# Mutating a nanobody against an Xre family transcriptional regulator

The target is a DNA-binding Xre family transcriptional regulator from Chitinophagaceae.

Target sequence: MEEYPIELQHMGARIRAIRKHRGLKLLDLEDSTGIFDSEISRIERGLVKVEVQTVYRIAKALGVEIKDIFDYNGPLPTSEK

Starting nanobody, numbered sequentially along the chain: EVQLVESGGGVVQPGGSLRLSCVASRIDISLYFMAWYRQTPGNQRDWLATILDDGNAFYADSVKGRFTVSRDNAKNTVYLQMNSLRPEDTALYYCRDLSNGYWGQGTLVTVSS

Structure prediction before any mutation:
Amino acid sequence: MEEYPIELQHMGARIRAIRKHRGLKLLDLEDSTGIFDSEISRIERGLVKVEVQTVYRIAKALGVEIKDIFDYNGPLPTSEK
Amino acid sequence: EVQLVESGGGVVQPGGSLRLSCVASRIDISLYFMAWYRQTPGNQRDWLATILDDGNAFYADSVKGRFTVSRDNAKNTVYLQMNSLRPEDTALYYCRDLSNGYWGQGTLVTVSS
């Protein structure tokens, strides 16, 4: 991918890891966010530009704060919020 | 404690090849995105390559065609095959877990005649 920026890789990596940690399928996130599961998959892989509003919707559906998605040097959120 | 330990660095002539390894402990990397970076003195770490949990790989333009990242999940290990090495590839090479934010300690590669 031309212009596969590291920031999109980091964000996508954390979204996918948090989703898997919570046992959620892509379809569960589609149901919660209204974003197609195929688009969520592309976001997780770092393949598409994403609007900040979209990231907020995903964070809400995952039960985390948006800062947890962008805290690239911090541990994954362990839940219980 | 989670650790990422790089190895395989050394001194090699221009045009030569090296294979770096990154062995993880206390974390199962098969679930995560893994990446390689390098750093020269006085500069920030530069991203080189990322391998996704499904095995797809992406590369910085500076190394595309010369470097190949791969993974062996059974060994909890990521590799960086470096071919056609140039003096400007001399650097400290780091492995990173992009999902969890862990860094390795680095392995030195020196390309000199």

Every structure and outcome here reflects a computed view of the interface, not a laboratory measurement.

## Phe33→Gln and Asp54→Asn

Phe33→Gln in CDR1 with Asp54→Asn in CDR2 is predicted to weaken binding greatly. Originally, Phe33 rests against the target's Ala13, Arg16, Glu44 and Arg45, while Asp54 only grazes Arg45. The variant has no reliable pose. Losing the broad aromatic contact is a plausible cause, though a negative charge disappears too. The starting design remains the template, the best design so far.

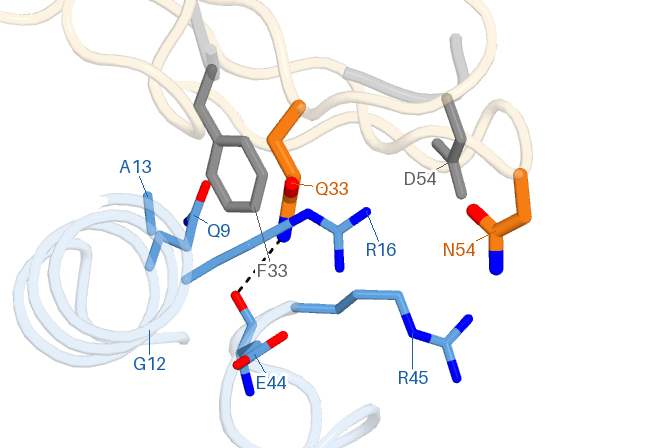
Phe33→Gln and Asp54→Asn near target Ala13, Arg16, Glu44 and Arg45, with old side chains gray, new ones orange and target residues blue. These views use one predicted model apiece and draw its polar contacts as dashes; the text follows the consensus of the predictions, so the two can differ.

## Asp53→Leu, Asp54→Glu and Leu98→Phe

Combining Asp53→Leu and Asp54→Glu in CDR2 with Leu98→Phe in CDR3 scores far below the template. There, Asp53 forms salt bridges with target Arg16 and Lys20, and Leu98 leans on target His10. Leucine cannot replace those charge pairs, but with three changes and no dependable pose, the blame cannot be assigned.

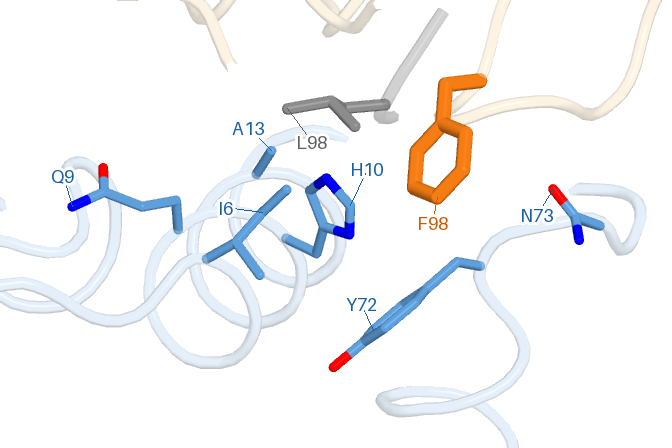
Leu98→Phe beside target His10, Ala13 and Tyr72.

## Arg96→Tyr

With Arg96→Tyr in CDR3, predicted binding is reduced. The arginine hydrogen-bonds to the target's His10, Asn73 and Tyr72 backbone, whereas the variant cannot be placed with confidence. A rigid ring with one hydroxyl probably cannot match arginine's flexible reach and multiple hydrogen-bond donors.

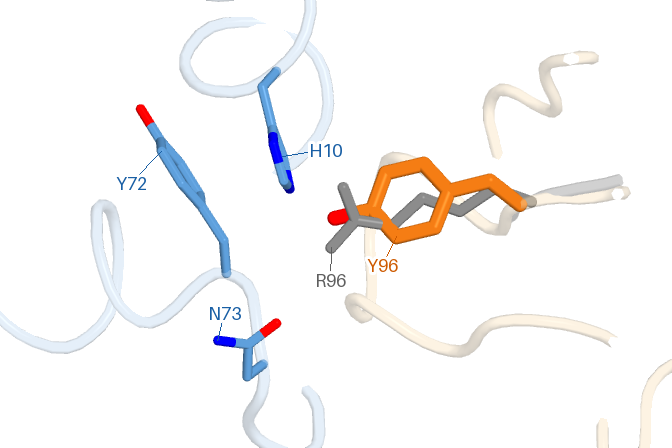
Arg96→Tyr with target His10, Tyr72 and Asn73.

## Tyr32→His, Phe33→Lys and Arg96→Asn

Predicted binding is sharply reduced by Tyr32→His, Phe33→Lys and Arg96→Asn together. They replace a CDR1 ring lying on target Ala17, the neighboring ring on target Ala13 and Arg16, and the hydrogen-bonding arginine. No clear pose emerges. Lysine may be unwelcome near the target's arginines, and asparagine may be too short to reach the old partners.

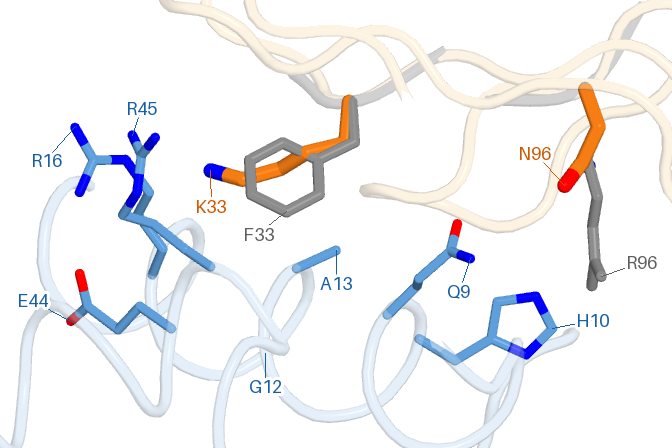
Phe33→Lys and Arg96→Asn, overlaid on the template's pose near target His10, Arg16 and Arg45.

## Asp28→Thr and Asp53→Leu

The pair Asp28→Thr and Asp53→Leu scores far below the template, and its placement is uncertain. Asp28, in CDR1, has no lasting target contact to lose. Suspicion therefore falls on position 53, where a hydrophobic side chain replaces the carboxylate paired with target Arg16 and Lys20, although that mutation is not tested alone.

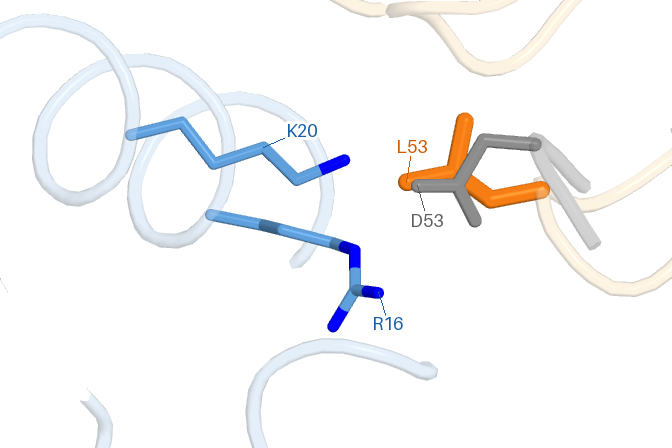
Asp53→Leu, overlaid on the template's pose beside target Arg16 and Lys20.

## Asn56→Ile, Phe58→Tyr and Ser99→Asp

Together, Asn56→Ile, Phe58→Tyr and Ser99→Asp are predicted to weaken binding substantially. In the template's CDR2, Asn56 brushes target Arg45 and Phe58 sits against target Leu47. In CDR3, Ser99 touches target Ala13 and makes a backbone hydrogen bond to target Arg14. Without a trustworthy pose for the variant, the contacts cannot say which change matters.

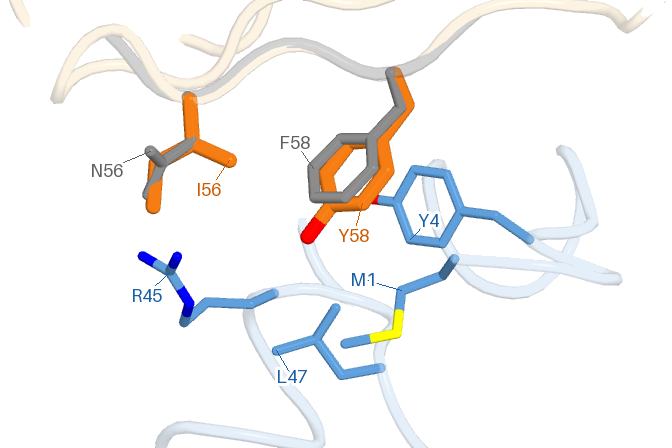
Phe58→Tyr and Asn56→Ile, overlaid on the template's pose near target Arg45 and Leu47.

## Phe58→Tyr

On its own, Phe58→Tyr is predicted to strengthen binding, and this variant becomes the template. Both rings lie against target Leu47, so tyrosine preserves the packing while adding a hydroxyl. No new contact explains the gain. Still, the result shows that a useful mutation can hide inside a poorly scoring combination.

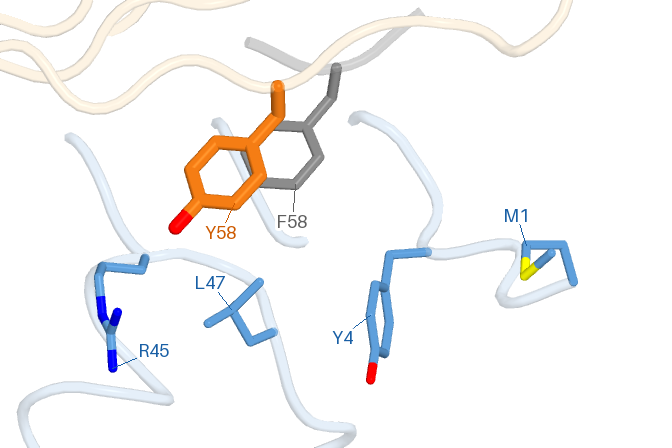
Phe58→Tyr with target Tyr4, Arg45 and Leu47.

## Phe33→Ile

Predicted binding is greatly reduced by Phe33→Ile. The template's ring covers target Ala13, Arg16 and Glu44, and the isoleucine variant finds no convincing pose. Hydrophobicity alone seems insufficient here: a shorter, branched side chain probably cannot reproduce the fit of the flat phenyl ring.

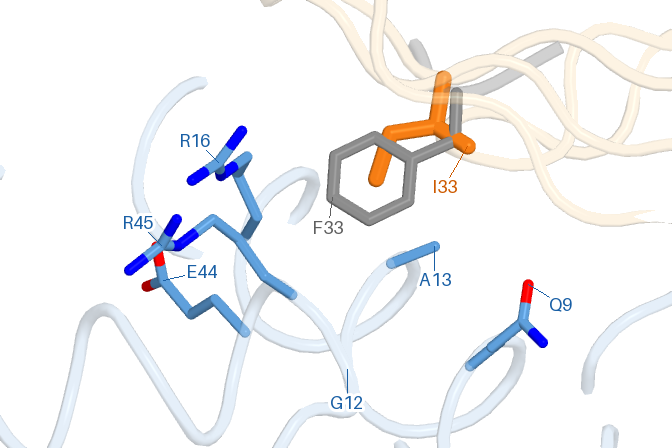
Phe33→Ile facing target Ala13, Arg16 and Glu44.

## Ser99→Arg

The Ser99→Arg variant scores far below the template. The small serine fits against target Ala13, with a backbone hydrogen bond to target Arg14, while the arginine's contacts cannot be reliably modelled. A long, positive side chain may be a poor match for a target helix already carrying Arg14, Arg16 and Lys20.

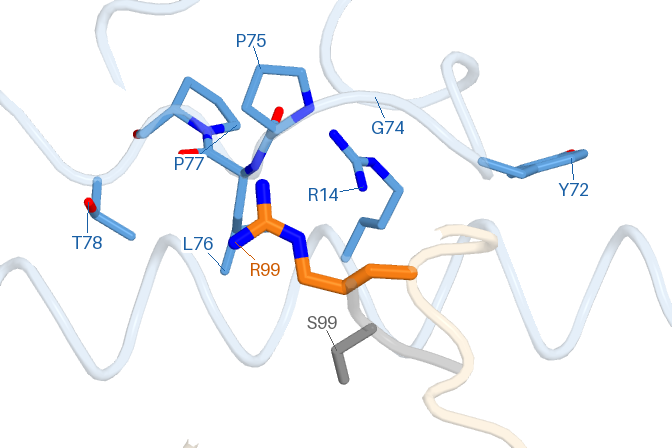
Ser99→Arg, overlaid on the template's pose near target Arg14, Tyr72 and Leu76.

## Leu31→Gln

In CDR1, Leu31→Gln is predicted to weaken binding. Leucine only skims target Ala17, whereas glutamine forms a hydrogen bond to target Lys20. The contacts do not explain the decline, and an extra hydrogen bond evidently does not guarantee a better design.

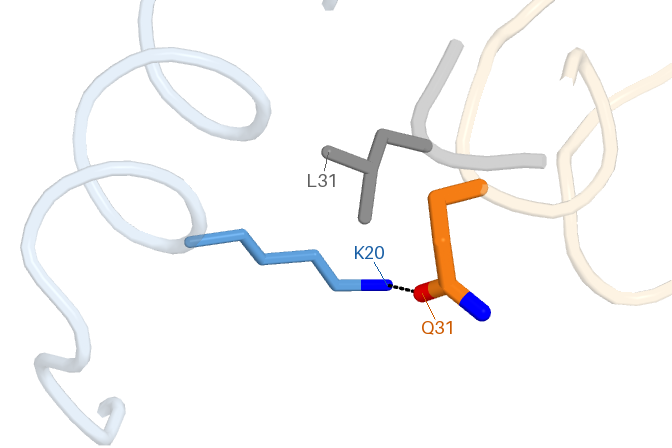
Leu31→Gln next to target Lys20.

## Ile29→Val, Leu31→Gln and Ser99→Asp

With Ile29→Val, Leu31→Gln and Ser99→Asp, predicted binding is improved, and all three enter the template. The pose shifts. Asp99 leaves serine's partners, target Ala13 and Arg14, to lie against target Arg16 and Lys20 and form salt bridges with both. Gln31 trades leucine's light touch on target Ala17 for a backbone hydrogen bond to Arg16. Position 29 makes no persistent contact either way.

Elsewhere, binder Tyr37 gains a hydrogen bond to target Asn73, binder Trp47 meets target His10, and binder Asp53 swaps target Lys20 for Arg45. The binder loses Tyr32's packing on target Ala17 and Thr50's hydrogen bond to target Gln9.

Charge pairing at position 99 is an attractive explanation, but Asp99 and Gln31 have each appeared in a lower-scoring variant, so the credit belongs to the combination.

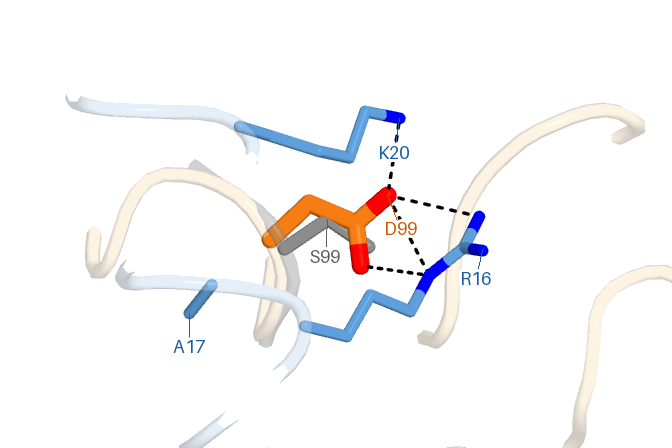
Ser99→Asp near target Arg16, Ala17 and Lys20, with the previous binder overlaid on the new pose.

## Tyr32→Gln and Asn56→Thr

The variant carrying Tyr32→Gln and Asn56→Thr scores above the template and replaces it. Position 32 just grazes target Arg16 and Lys20 before and after, and position 56 has no steady partner. The benefit may be indirect: binder Thr50 now rests on target Gln9, and binder Tyr58 hydrogen-bonds to the backbone of target Arg45.

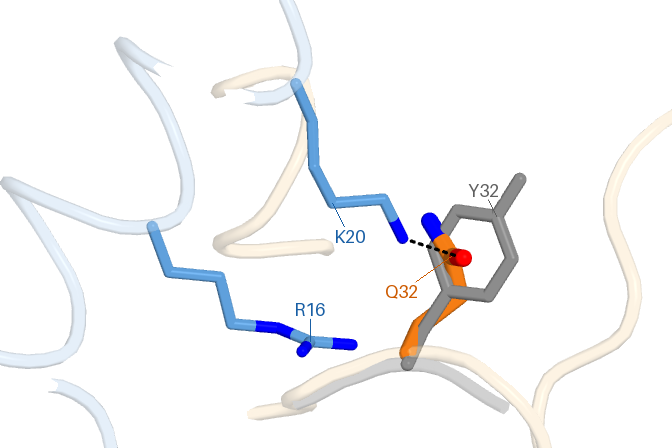
Tyr32→Gln beside target Arg16 and Lys20.

## Arg96→Leu

Arg96→Leu is predicted to weaken binding severely. In this template, the arginine hydrogen-bonds to target Asn73 and the backbone of target Tyr72. Leucine's shorter, nonpolar side chain can do neither, which may be why the variant lacks a well-defined pose.

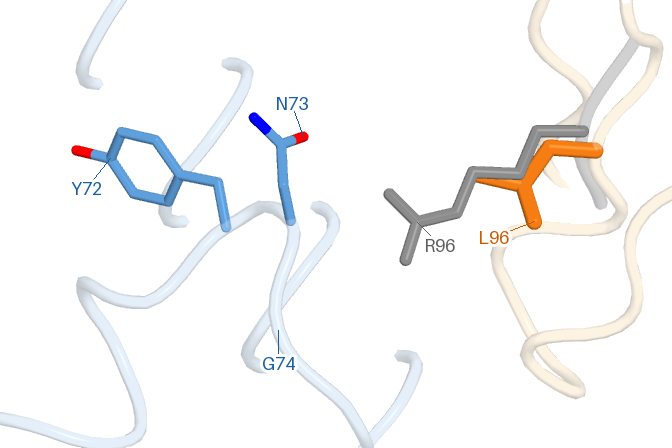
Arg96→Leu with target Tyr72, Asn73 and Gly74.

## Leu98→Phe and Gly101→Lys

Two CDR3 mutations, Leu98→Phe and Gly101→Lys, leave predicted binding much reduced. Leu98 lightly touches target Ala13 and Ala17, Gly101 has no stable contact, and the variant's pose is unresolved, so contacts offer little explanation. Added bulk, positive charge or lost glycine flexibility could each play a part.

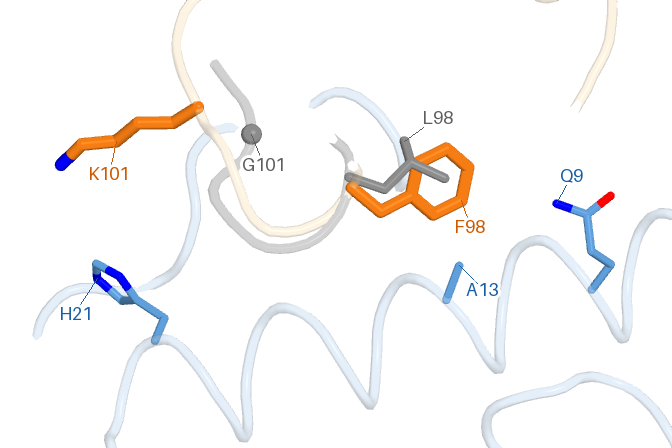
Leu98→Phe and Gly101→Lys with target Gln9, Ala13 and His21.

## Phe33→Arg, Asp53→Thr and Tyr58→Leu

Phe33→Arg, Asp53→Thr and Tyr58→Leu together score far below the template. The nanobody adopts a different pose. Arg33 pairs with target Glu7 instead of covering Ala13 and Arg16, and Thr53 loses the salt bridges to target Arg16 and Arg45. Leu58 lands on target His10 and Tyr72, away from tyrosine's partners Ile6, Gln9 and Arg45. The new contacts apparently fail to make up for the old.

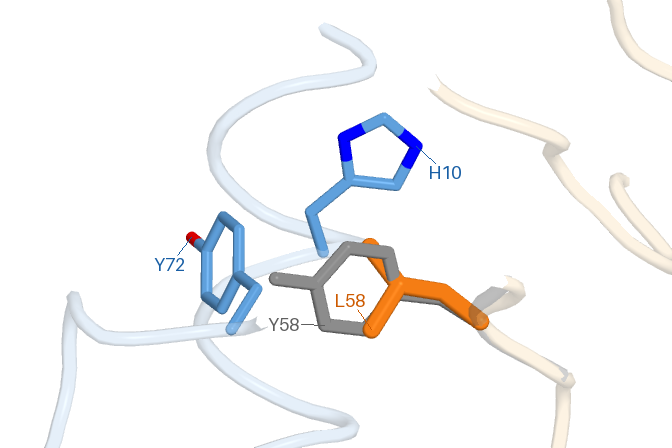
Tyr58→Leu near target His10 and Tyr72, with the template overlaid on the new pose.

## Arg96→Tyr on the current template

Made in this background, Arg96→Tyr is predicted to weaken binding greatly. Tyrosine holds no steady contact, so the hydrogen bonds to target Tyr72 and Asn73 vanish. Binder Phe33 picks up packing against target Arg45, but that appears to be poor compensation.

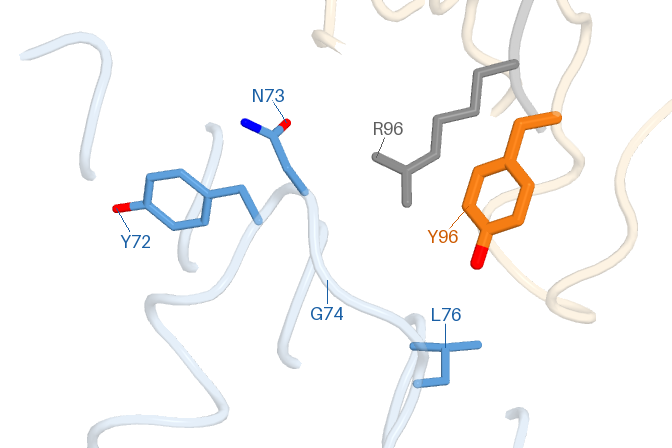
Arg96→Tyr beside target Tyr72, Asn73 and Leu76.

## Phe33→Trp, Asp54→Gln and Tyr58→Trp

Predicted binding is strongly reduced with Phe33→Trp, Asp54→Gln and Tyr58→Trp. Trp33 keeps target Ala13 and Arg16 and adds Glu44 and Arg45. Trp58 rests on target Gln9 and Arg45, but lacks tyrosine's backbone hydrogen bond and its contact with target Ile6.

Gln54 gives up the salt bridge that Asp54 now makes with target Arg45, and binder Asp53 loses its own to the same residue. Binder Thr50 and Asp99 also lose packing. Bigger rings may not repay lost charge pairs, though the three effects cannot be separated.

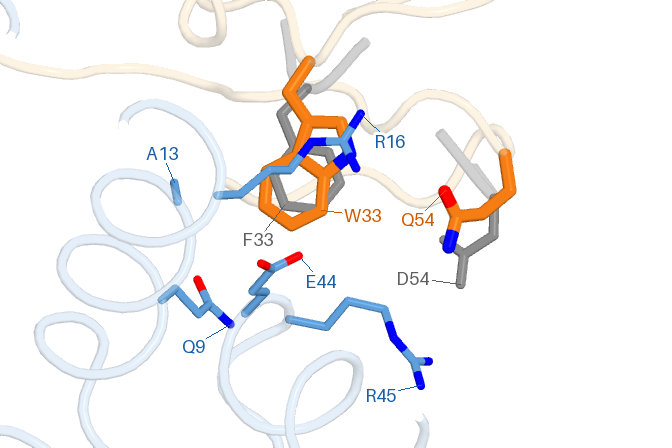
Phe33→Trp and Asp54→Gln with target Ala13, Arg16, Glu44 and Arg45.

## Arg96→Ile

The Arg96→Ile variant scores far below the template. Isoleucine makes no lasting contact where arginine hydrogen-bonds to target Tyr72 and Asn73. As with leucine and tyrosine, the likely problem is the loss of a long side chain able to donate several hydrogen bonds to this loop.

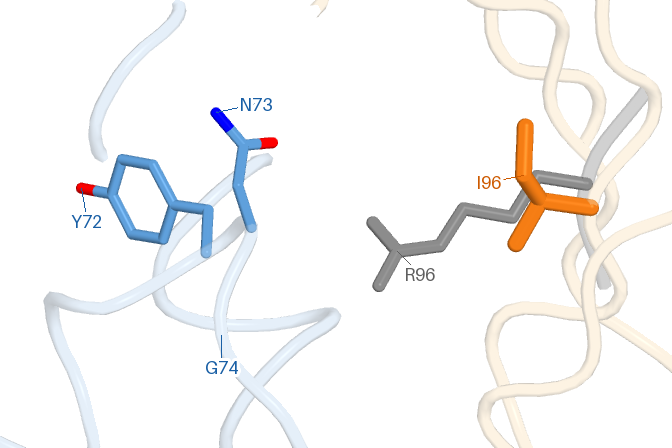
Arg96→Ile facing target Tyr72, Asn73 and Gly74.

## Tyr58→Trp, Arg96→Phe and Asn100→Thr

Combining Tyr58→Trp, Arg96→Phe and Asn100→Thr is predicted to weaken binding by a wide margin. Trp58 lies against target Gln9 and Arg45 without tyrosine's hydrogen bond, and Phe96 merely brushes target Asn73. Position 100 skims target Leu76 either way, while binder Thr50 and Asp99 lose packing. Given the single mutations at 96, losing arginine probably contributes.

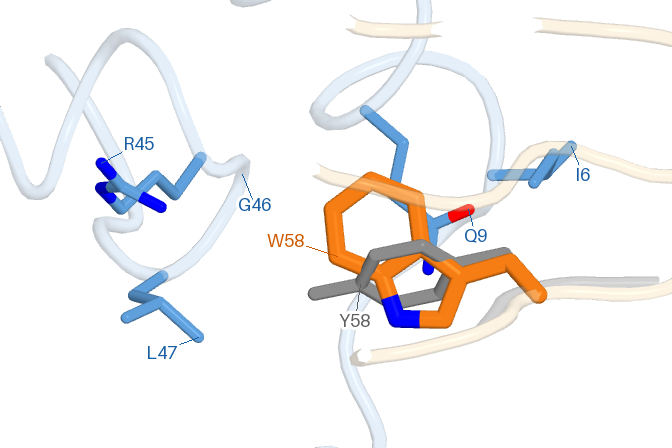
Tyr58→Trp with target Ile6, Gln9 and Arg45.

## The final design

The best design carries Ile29→Val, Leu31→Gln, Tyr32→Gln, Asn56→Thr, Phe58→Tyr and Ser99→Asp. It scores far above the starting nanobody, and its interface is predicted with confidence.

Final sequence: EVQLVESGGGVVQPGGSLRLSCVASRIDVSQQFMAWYRQTPGNQRDWLATILDDGTAYYADSVKGRFTVSRDNAKNTVYLQMNSLRPEDTALYYCRDLDNGYWGQGTLVTVSS

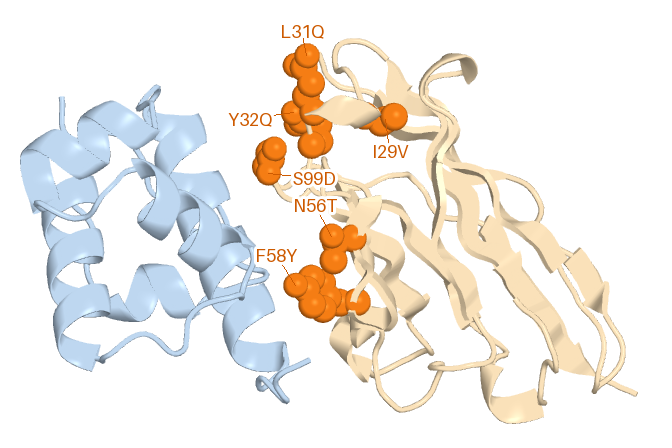
The final complex, with the target pale blue, the binder pale orange and side chains that differ from the start as orange spheres.

## What this target wants from a binder

The predictions favor acidic side chains facing the target's basic helical surface. Binder Asp53 pairs with target Arg16 and Arg45, Asp54 with target Arg45, and Asp99 with target Arg16 and Lys20. Support for each aspartate comes from contacts and combined mutations, so their individual worth is uncertain.

Single mutations make a firmer case for phenylalanine at binder position 33, covering target Ala13 and Arg16, and arginine at 96, hydrogen-bonding to target Tyr72 and Asn73. They also favor tyrosine over phenylalanine at 58, where the final ring meets target Ile6 and Gln9 and bonds to the Arg45 backbone. The binder's Tyr37, Trp47, Thr50 and Leu52 complete the surface but are never varied, and Gln31 is favored only in combination.

The predictions argue against hydrophobic or aromatic replacements at 96, isoleucine at 33 and arginine at 99. Combinations that replace Asp53 or Asp54, or introduce tryptophan at 33 or 58 or phenylalanine at 98, also score poorly.